Mutating a minibinder against a Nitrososphaera protein

The binder covered a surface near the target's amino terminus: one face of a short helix, rich in alanine and leucine, and the neighbouring loops, which offered both nonpolar side chains and backbone groups for hydrogen bonding. The target was Sjogrens syndrome scleroderma autoantigen 1 from Nitrososphaera sp., or possibly one domain of it, and the binder was a helical miniprotein of 94 residues.

Target sequence: MSEESSRFKSAASLLLKGGSLINEACTKCGGVQVKFGGKITCINCGNETGVDLPKPSSPIVQSDLASAATAIEEKITSLAAEIKSESDIGIQKQKIELVQGYLGILERLRFLARQQ

Starting binder sequence: SPKERWLRMAYALQEIALLLAINELKAKYRSSRRAERDIRELERLADEFARAYRRDFAAAERVMDKIMRVLRGEPRFYRAMRKTRRVIRRKARQ

Structure prediction before any mutation:
Amino acid sequence: MSEESSRFKSAASLLLKGGSLINEACTKCGGVQVKFGGKITCINCGNETGVDLPKPSSPIVQSDLASAATAIEEKITSLAAEIKSESDIGIQKQKIELVQGYLGILERLRFLARQQ
Amino acid sequence: SPKERWLRMAYALQEIALLLAINELKAKYRSSRRAERDIRELERLADEFARAYRRDFAAAERVMDKIMRVLRGEPRFYRAMRKTRRVIRRKARQ
């Protein structure tokens, strides 16, 4: 498989994961460019133009939202284990209510990640 | 022309993205006869789209209308195709 063909397949995969076509042609070869994760890559020549900032000052990117969702999933898993072993019905109810709250947050984070 | 070359490359990328989406749908819906019908329709339309953009960008856009109607039940793929199409149409107008 040529490097060009591999870049095409990789770029197409990025479009399905929330990447974007860039209207501007590549300054080196005139090819189509794809933006993903703060990088702009030409699918024809492979040129990369970074918009990598030392500090995030931009809106939340998809990978950052996915990391937050993972952290919430871990809390839900931990709480589920605690609920399973909890003998006090009052405390168990409180833990169930926390899980419900985290599930709502997770849904919202996943929704925001899909929109980027 | 450079614009036509760019557009042809962008349509080729969109075709490949569509083929990848079809493979994901095949994996997701292996046991569904209803989804199988829609997946076969997407395969036919992908072939039509590939032939179309190599000859006539207007024809390719008409085929993409049909593709997006089938993808309406799959929001992630629908949104990805719509987003890519918006840029292609914007470039075509310049």
């Amino acid at each position: 498989m040529s490097e060009e063909s591999s870049r095409f397949k990789s770029a197409a995969s990025l479009l399905l994961k929330g990447g974007s076509l860039i209207n501007e042609a590549c300054t080196k070869c005139g090819g189509v460019q794809v933006k993903f994760g703060g990088k702009i890559t030409c699918i024809n020549c492979g040129n990369e133009t970074g918009v990598d900032l030392p500090k995030p000052s931009s809106p939340i990117v998809q990978s950052d939202l996915a990391s937050a969702a993972t952290a919430i999933e871990e809390k839900i898993t931990s709480l589920a284990a605690e609920i399973k072993s909890e003998s006090d019905i009052g405390i168990q109810k409180q833990k169930i209510e926390l899980v419900q709250g985290y599930l709502g947050i997770l849904e919202r984070l996943r929704f925001l990640a899909r929109q980027q | 022309s450079p614009k036509e070359r760019w557009l042809r490359m962008a349509y080729a990328l969109q075709e490949i993205a569509l083929l990848l989406a079809i493979n994901e749908l095949k994996a997701k819906y292996r046991s569904s006869r209803r989804a199988e019908r829609d997946i076969r329709e997407l395969e036919r339309l992908a072939d039509e789209f590939a032939r179309a953009y190599r000859r006539d960008f207007a024809a390719a856009e008409r085929v993409m209308d049909k593709i997006m109607r089938v993808l309406r039940g799959e929001p992630r793929f629908y949104r990805a195709m719509r987003k890519t199409r918006r840029v292609i149409r914007r470039k075509a107008r310049q």

Every structure here, and every verdict on whether binding rose, fell or held steady, was computed rather than measured.

In the starting model, the binder's first helix lay against target residues including Phe8, Ala12, Leu15, Leu16, Val32 and Ile43. Its fourth helix reached Leu16 and the target loop from Gly18 to Asn23. Each design added a mutation to the template, the best binder found up to that point, and was compared with it.

1. With M9Q included, the binder was predicted to outbind the template. Met9, in the binder's first helix, had packed against target Phe8, Gly31, Val32, Ile43 and Asn44. Gln9 still leaned on Phe8, Val32 and Ile43, and it added a hydrogen bond to the backbone of Val32. Glutamine has about the reach of methionine but ends in a polar amide, which probably suited a site where nonpolar side chains lay beside an available backbone group. This design became the template.

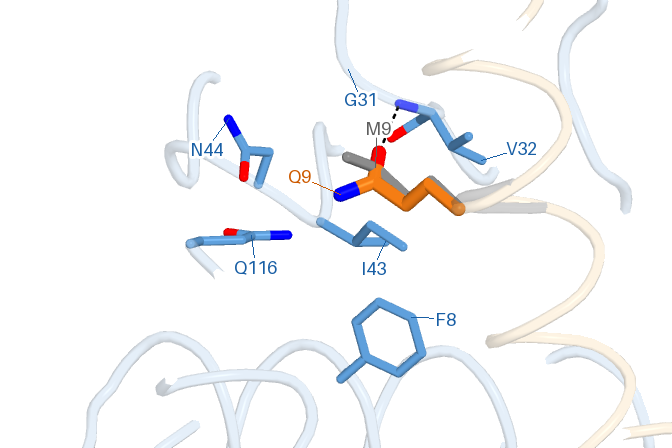
M9Q, with the old binder laid onto the new pose, the old side chain in gray, the new one in orange, and target residues including Phe8, Val32 and Ile43 in blue. Throughout, dashed lines are the polar contacts of just the one model drawn; the text follows the consensus of the predictions, so the two can differ.

2. Engineered into the template, L13G was predicted to loosen binding sharply. Binder Leu13, one helical turn beyond Gln9, had nestled among target Phe8, Ala11, Ala12, Leu15 and Ile43. With glycine there, no reliable model of the complex emerged. Losing the side chain presumably emptied a hydrophobic pocket, and glycine's flexibility may also have weakened the helix. Leu13 stayed.

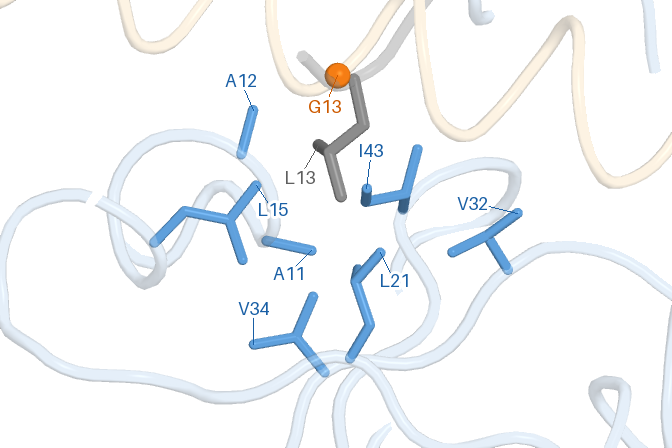
L13G, with target residues including Ala11, Ala12, Leu15 and Ile43.

3. For the Q9L variant, the computed strength of binding shrank greatly. Leu9 packed only on target Val32, giving up the contacts with Phe8 and Ile43 and the backbone hydrogen bond. New contacts elsewhere, including binder Arg90 against target Asn23, did not compensate. Since methionine and glutamine had both reached Phe8 and Ile43, the shorter, branched leucine seemed to have the wrong shape as well as lacking a polar tip. Gln9 was retained.

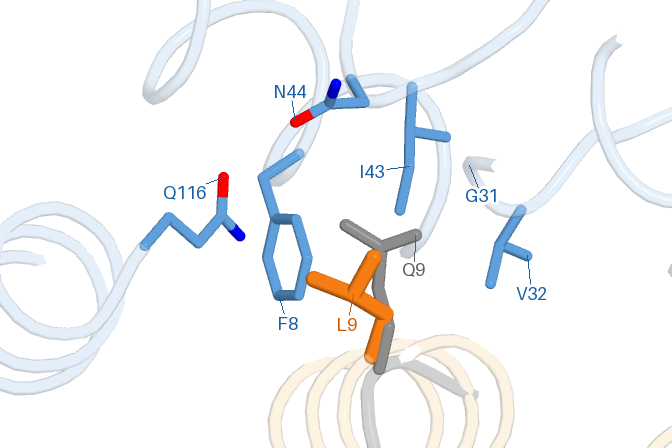
Q9L, with target residues including Phe8, Val32, Ile43 and Asn44.

4. The K91D design was predicted to be a looser binder than the template. Lys91, near the end of the binder's fourth helix, had formed a hydrogen bond to the backbone of target Asn23, whereas Asp91 only grazed that residue. Lysine's long side chain can donate a hydrogen bond to a backbone carbonyl, while aspartate is short and normally only accepts. That difference plausibly accounted for the loss, and the mutation was dropped.

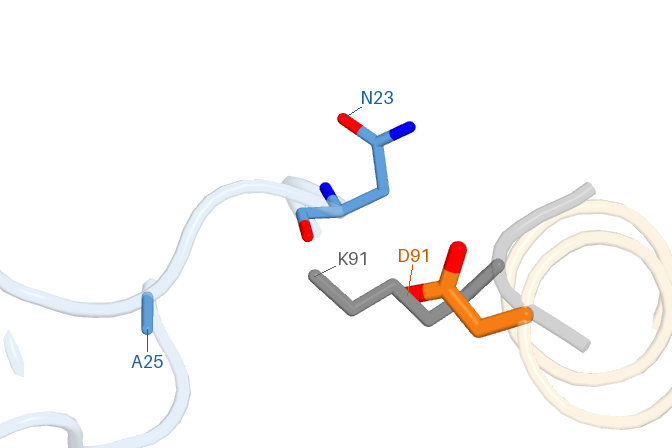
K91D, with target Asn23 and Ala25.

5. Following L13Y, the target was expected to be bound far worse than by the template. Tyr13 still touched target Leu15 and Ile43, but exchanged Phe8, Ala11 and Ala12 for Leu21, Val34, Leu65 and Leu112. Binder Gln9 gained a hydrogen bond to target Asn44, and binder Leu20 met target Ala11 and Leu15. However, binder Gln9 and Ala12 both lost target Phe8, and binder Ile16 lost target Ala12. The large ring apparently rearranged the interface instead of fitting into it, and it was not kept.

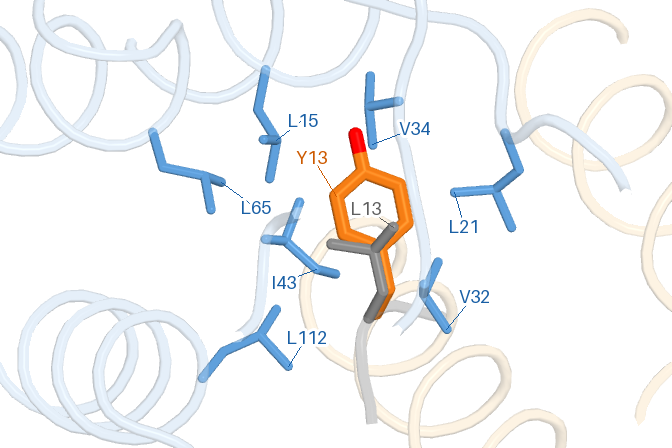
L13Y, with target residues including Leu15, Leu21, Val34 and Ile43.

6. As long as it carried L13F, the binder was predicted to fall far short of the template. Phe13 packed on target Phe8, Ala11 and Ile43, but not on Ala12 or Leu15 as leucine had. Binder Gln9 and Ala12 again lost target Phe8, and binder Ala17 shifted from target Ala12 to Leu15. Phenylalanine lacks tyrosine's hydroxyl, so the problem they shared was probably the bulky, flat ring. The template kept its leucine.

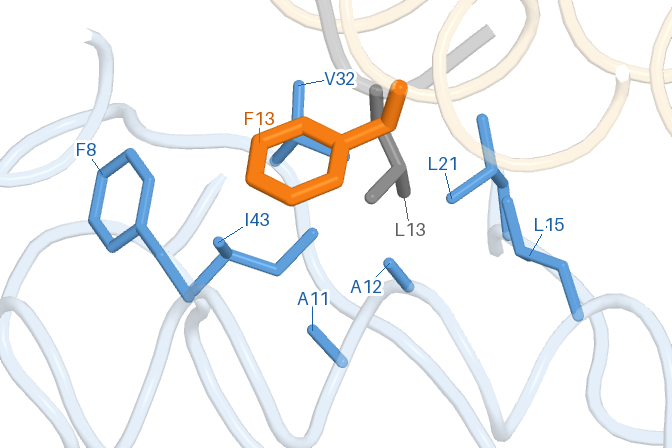
L13F, with target residues including Phe8, Ala11, Ala12, Leu15 and Ile43.

7. Introduced into the template, A10E greatly weakened predicted binding. Ala10, in the binder's first helix, had only brushed target Leu21 and Val32, and the glutamate variant could not be placed on the target with confidence. A larger, charged side chain may have had neither room nor a polar partner beside those nonpolar residues. Light contact evidently did not mean that a position was free to change, and Ala10 remained.

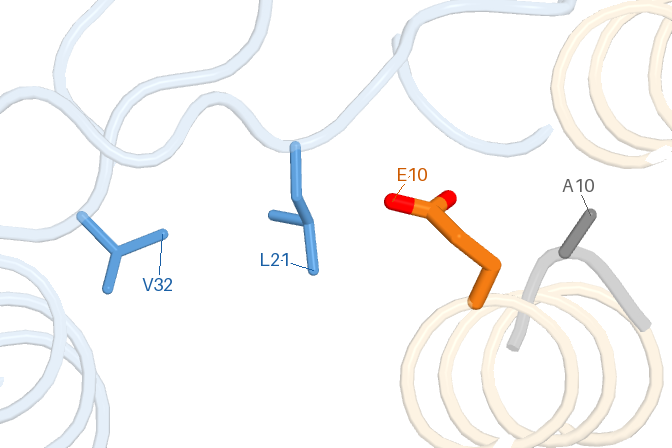
A10E, with target Leu21 and Val32.

8. For the R90N variant, the modelled strength of binding persisted. Arg90, in the binder's fourth helix, had made only a glancing contact with target Asn23, and Asn90 did the same. Neither the length nor the charge of arginine appeared to contribute much at this edge of the interface. With no gain, the template was unchanged.

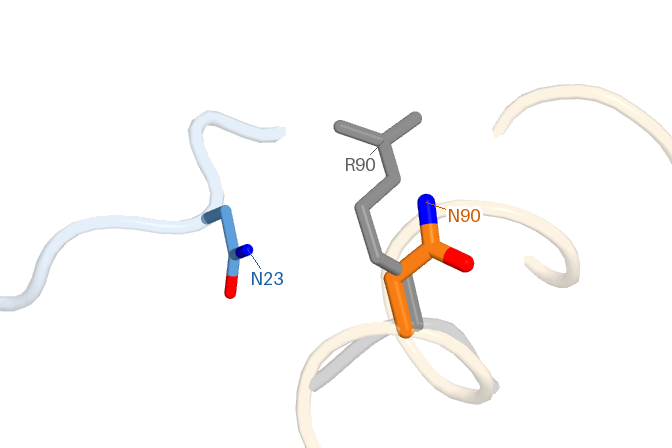
R90N, with target Asn23.

9. The E24R design was predicted to be a tighter binder than the template. Glu24, in the binder's first helix, had skimmed target Leu16, and Arg24 skimmed target Ser13 instead. Farther up the helix, binder Gln9 gained a hydrogen bond to target Asn44. The slight contacts at position 24 did not explain the gain. Reversing the charge may have improved the electrostatics or subtly reseated the helix, and the Asn44 bond may have helped, although it had not rescued L13Y. This design, carrying M9Q+E24R, became the template.

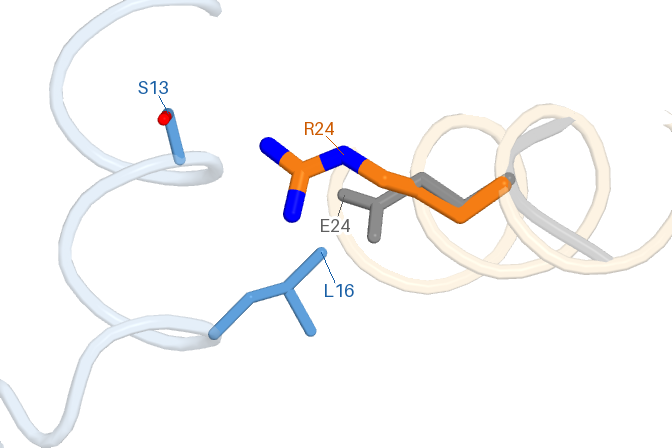
E24R, with target Ser13 and Leu16.

10. Following A21R, the target was predicted to be held much less well than by the template. Ala21, in the binder's first helix, had packed against target Leu16, and the arginine variant yielded no dependable bound structure. A methyl group lets a helix come close to a nonpolar partner, whereas a long, charged side chain probably could not be accommodated there. The mutation was discarded.

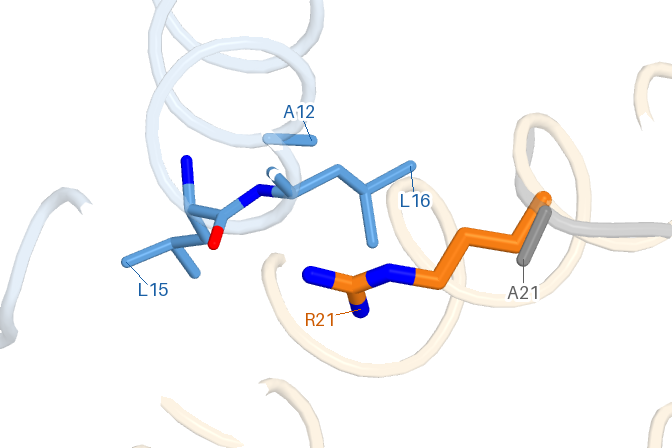
A21R, with the variant laid onto the earlier design's pose beside target Ala12, Leu15 and Leu16.

11. With Y78W included, the binder was expected to track the template closely. Position 78 lay in the binder's fourth helix, and neither tyrosine nor tryptophan made lasting contact with the target. The larger ring therefore seemed to have no target surface to bury, and Tyr78 was kept.

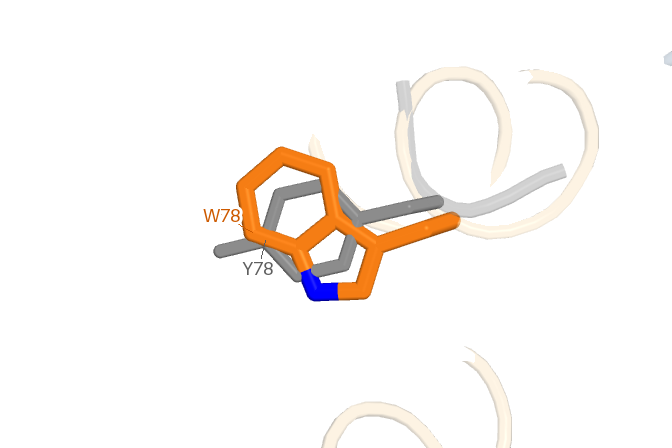
Y78W, with no target residue close enough to be drawn.

12. Engineered into the template, A58E preserved predicted binding. This position, in the binder's third helix, had no steady contact with the target before or after. The same alanine-to-glutamate exchange had been very costly at position 10, which suggested that its effect depended on the surroundings. The mutation was not carried forward.

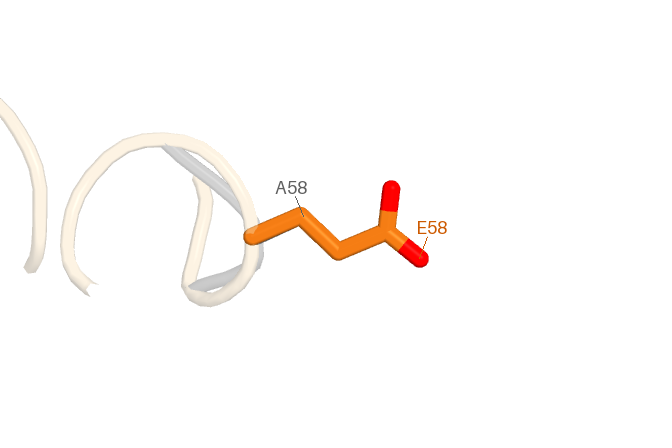
A58E, with no target residue near enough to appear.

13. For the V63I variant, computed binding held steady. Val63 also belonged to the binder's third helix, and neither it nor Ile63 engaged the target in a sustained way. Adding one carbon to a branched, nonpolar side chain presumably left the binding face undisturbed. The template kept Val63.

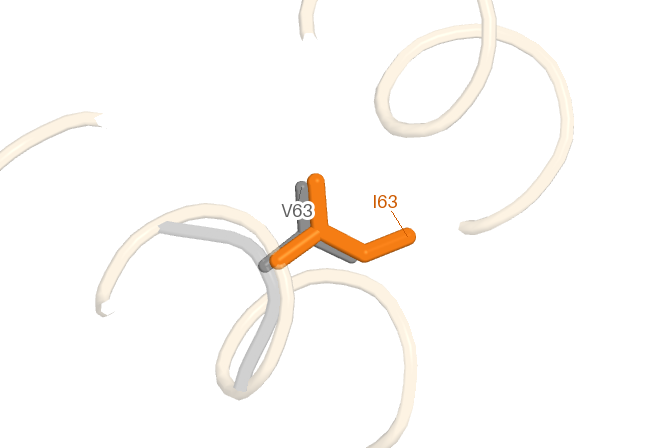
V63I, with no target residue within drawing range.

14. The V87M design was predicted to be on par with the template. Val87, in the binder's fourth helix, had rested on target Leu21 and Asn23, and Met87 rested on the same residues, while binder Trp6 lost its contact with target Asn23. The site appeared to accept either nonpolar side chain without rewarding the longer one. Val87 stayed.

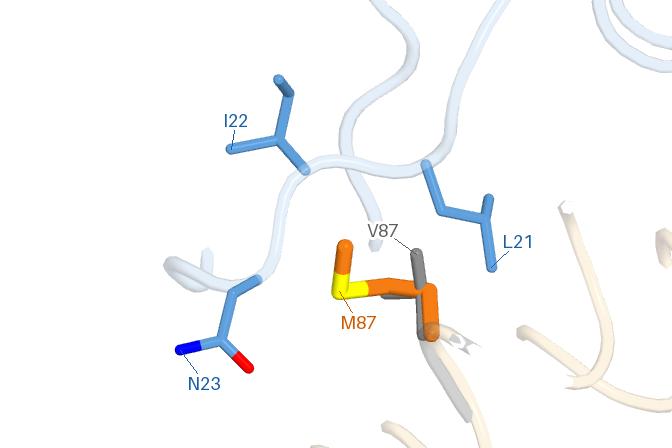
V87M, with target Leu21, Ile22 and Asn23.

15. Following R90Y, the target was expected to be bound about as well as by the template. Tyr90 packed against target Asn23, which arginine had scarcely reached. The closer contact brought no evident benefit, perhaps because laying a ring on a polar loop residue buries little hydrophobic surface. As with asparagine at this position, the change was not adopted.

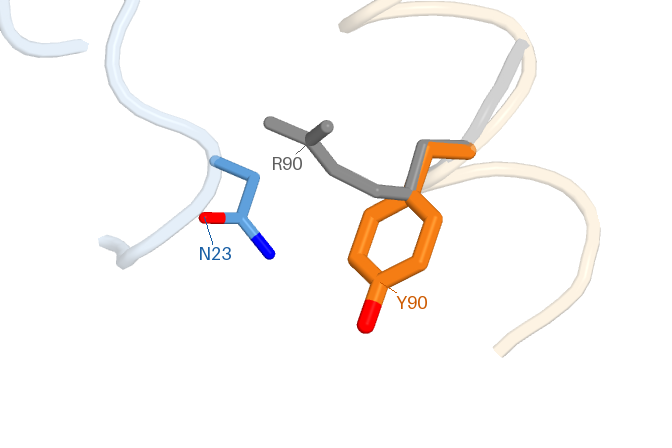
R90Y, with target Asn23.

16. As long as Q94N was included, the binder was predicted to match the template. Gln94, the binder's last residue, lay in a loop and formed a hydrogen bond with target Asn23. The shorter Asn94 made no steady contact with the target. A bond from a chain end, probably mobile and competing with water, seemed to be worth little. Gln94 remained.

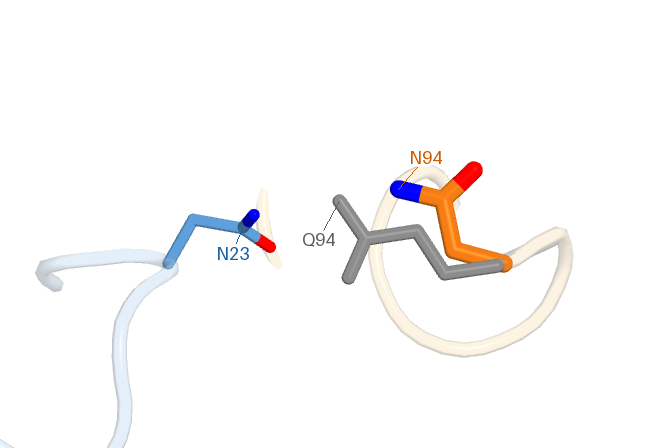
Q94N, with target Asn23.

17. Placed in the template, A21N was predicted to loosen binding severely. Asn21 still packed on target Leu16, but binder Phe77 lost its contact with that leucine, and binder Ala17 lost target Ala12. Even a modestly larger, polar side chain apparently disturbed the close fit around it. Together with the arginine result, this pointed to a need for a small, nonpolar residue, although size and polarity were not tested separately. Ala21 was retained.

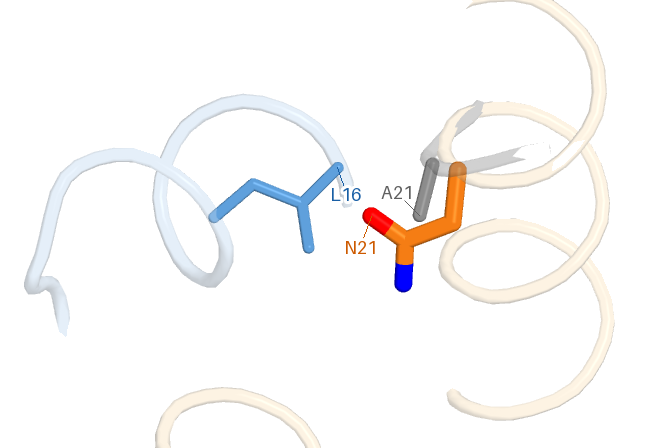
A21N, with target Leu16.

18. For the Q94T variant, predicted binding strength was essentially unchanged. Threonine, like asparagine, gave up the hydrogen bond between the binder's terminal residue and target Asn23 and made no lasting contact in its place. This supported the inference that the bond was dispensable. The template stayed as it was.

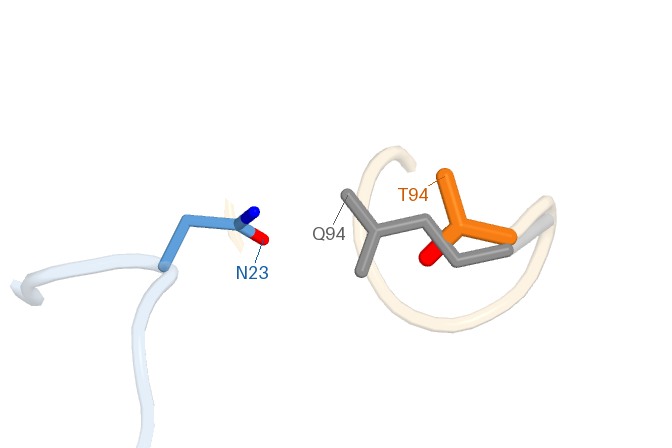
Q94T, with target Asn23.

The best design overall was design 9, carrying M9Q+E24R. It was predicted to bind far better than the starting binder, and its interface was modelled with confidence.

Final binder sequence: SPKERWLRQAYALQEIALLLAINRLKAKYRSSRRAERDIRELERLADEFARAYRRDFAAAERVMDKIMRVLRGEPRFYRAMRKTRRVIRRKARQ

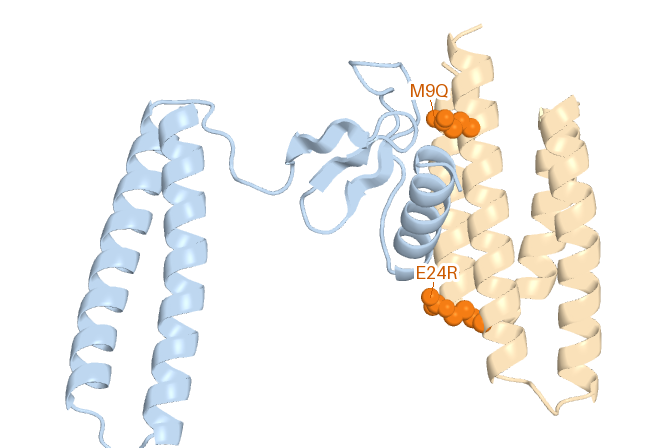
The whole final complex, with the target in pale blue, the binder in pale orange, and the side chains that differ from the start as orange spheres.

For this target, the predictions favored a closely fitted first helix. They preferred leucine at binder position 13, in the pocket around target Phe8, Ala12, Leu15 and Ile43, and glutamine at position 9, combining packing with hydrogen bonds to the target's Val32 backbone and Asn44. Alanine suited binder positions 10 and 21, where space seemed tight, and arginine did better than glutamate at position 24, for uncertain reasons. Binder Trp6, Ile16, Ala17 and Leu20 completed this face but were never varied.

On the binder's fourth helix, the predictions favored lysine at position 91, reaching the backbone of target Asn23, and accepted valine or methionine at position 87. Binder Phe77 and Ala80 covered target Leu16, Thr84 and Ile88 met target Leu21, and Lys83 bonded to target Gly18 and Ser20, all untested. The mutations tried at binder positions 58, 63, 78, 90 and 94 made little difference. The changes to avoid, according to the predictions, were glycine or an aromatic ring at 13, leucine at 9, aspartate at 91, and larger polar or charged side chains at 10 and 21.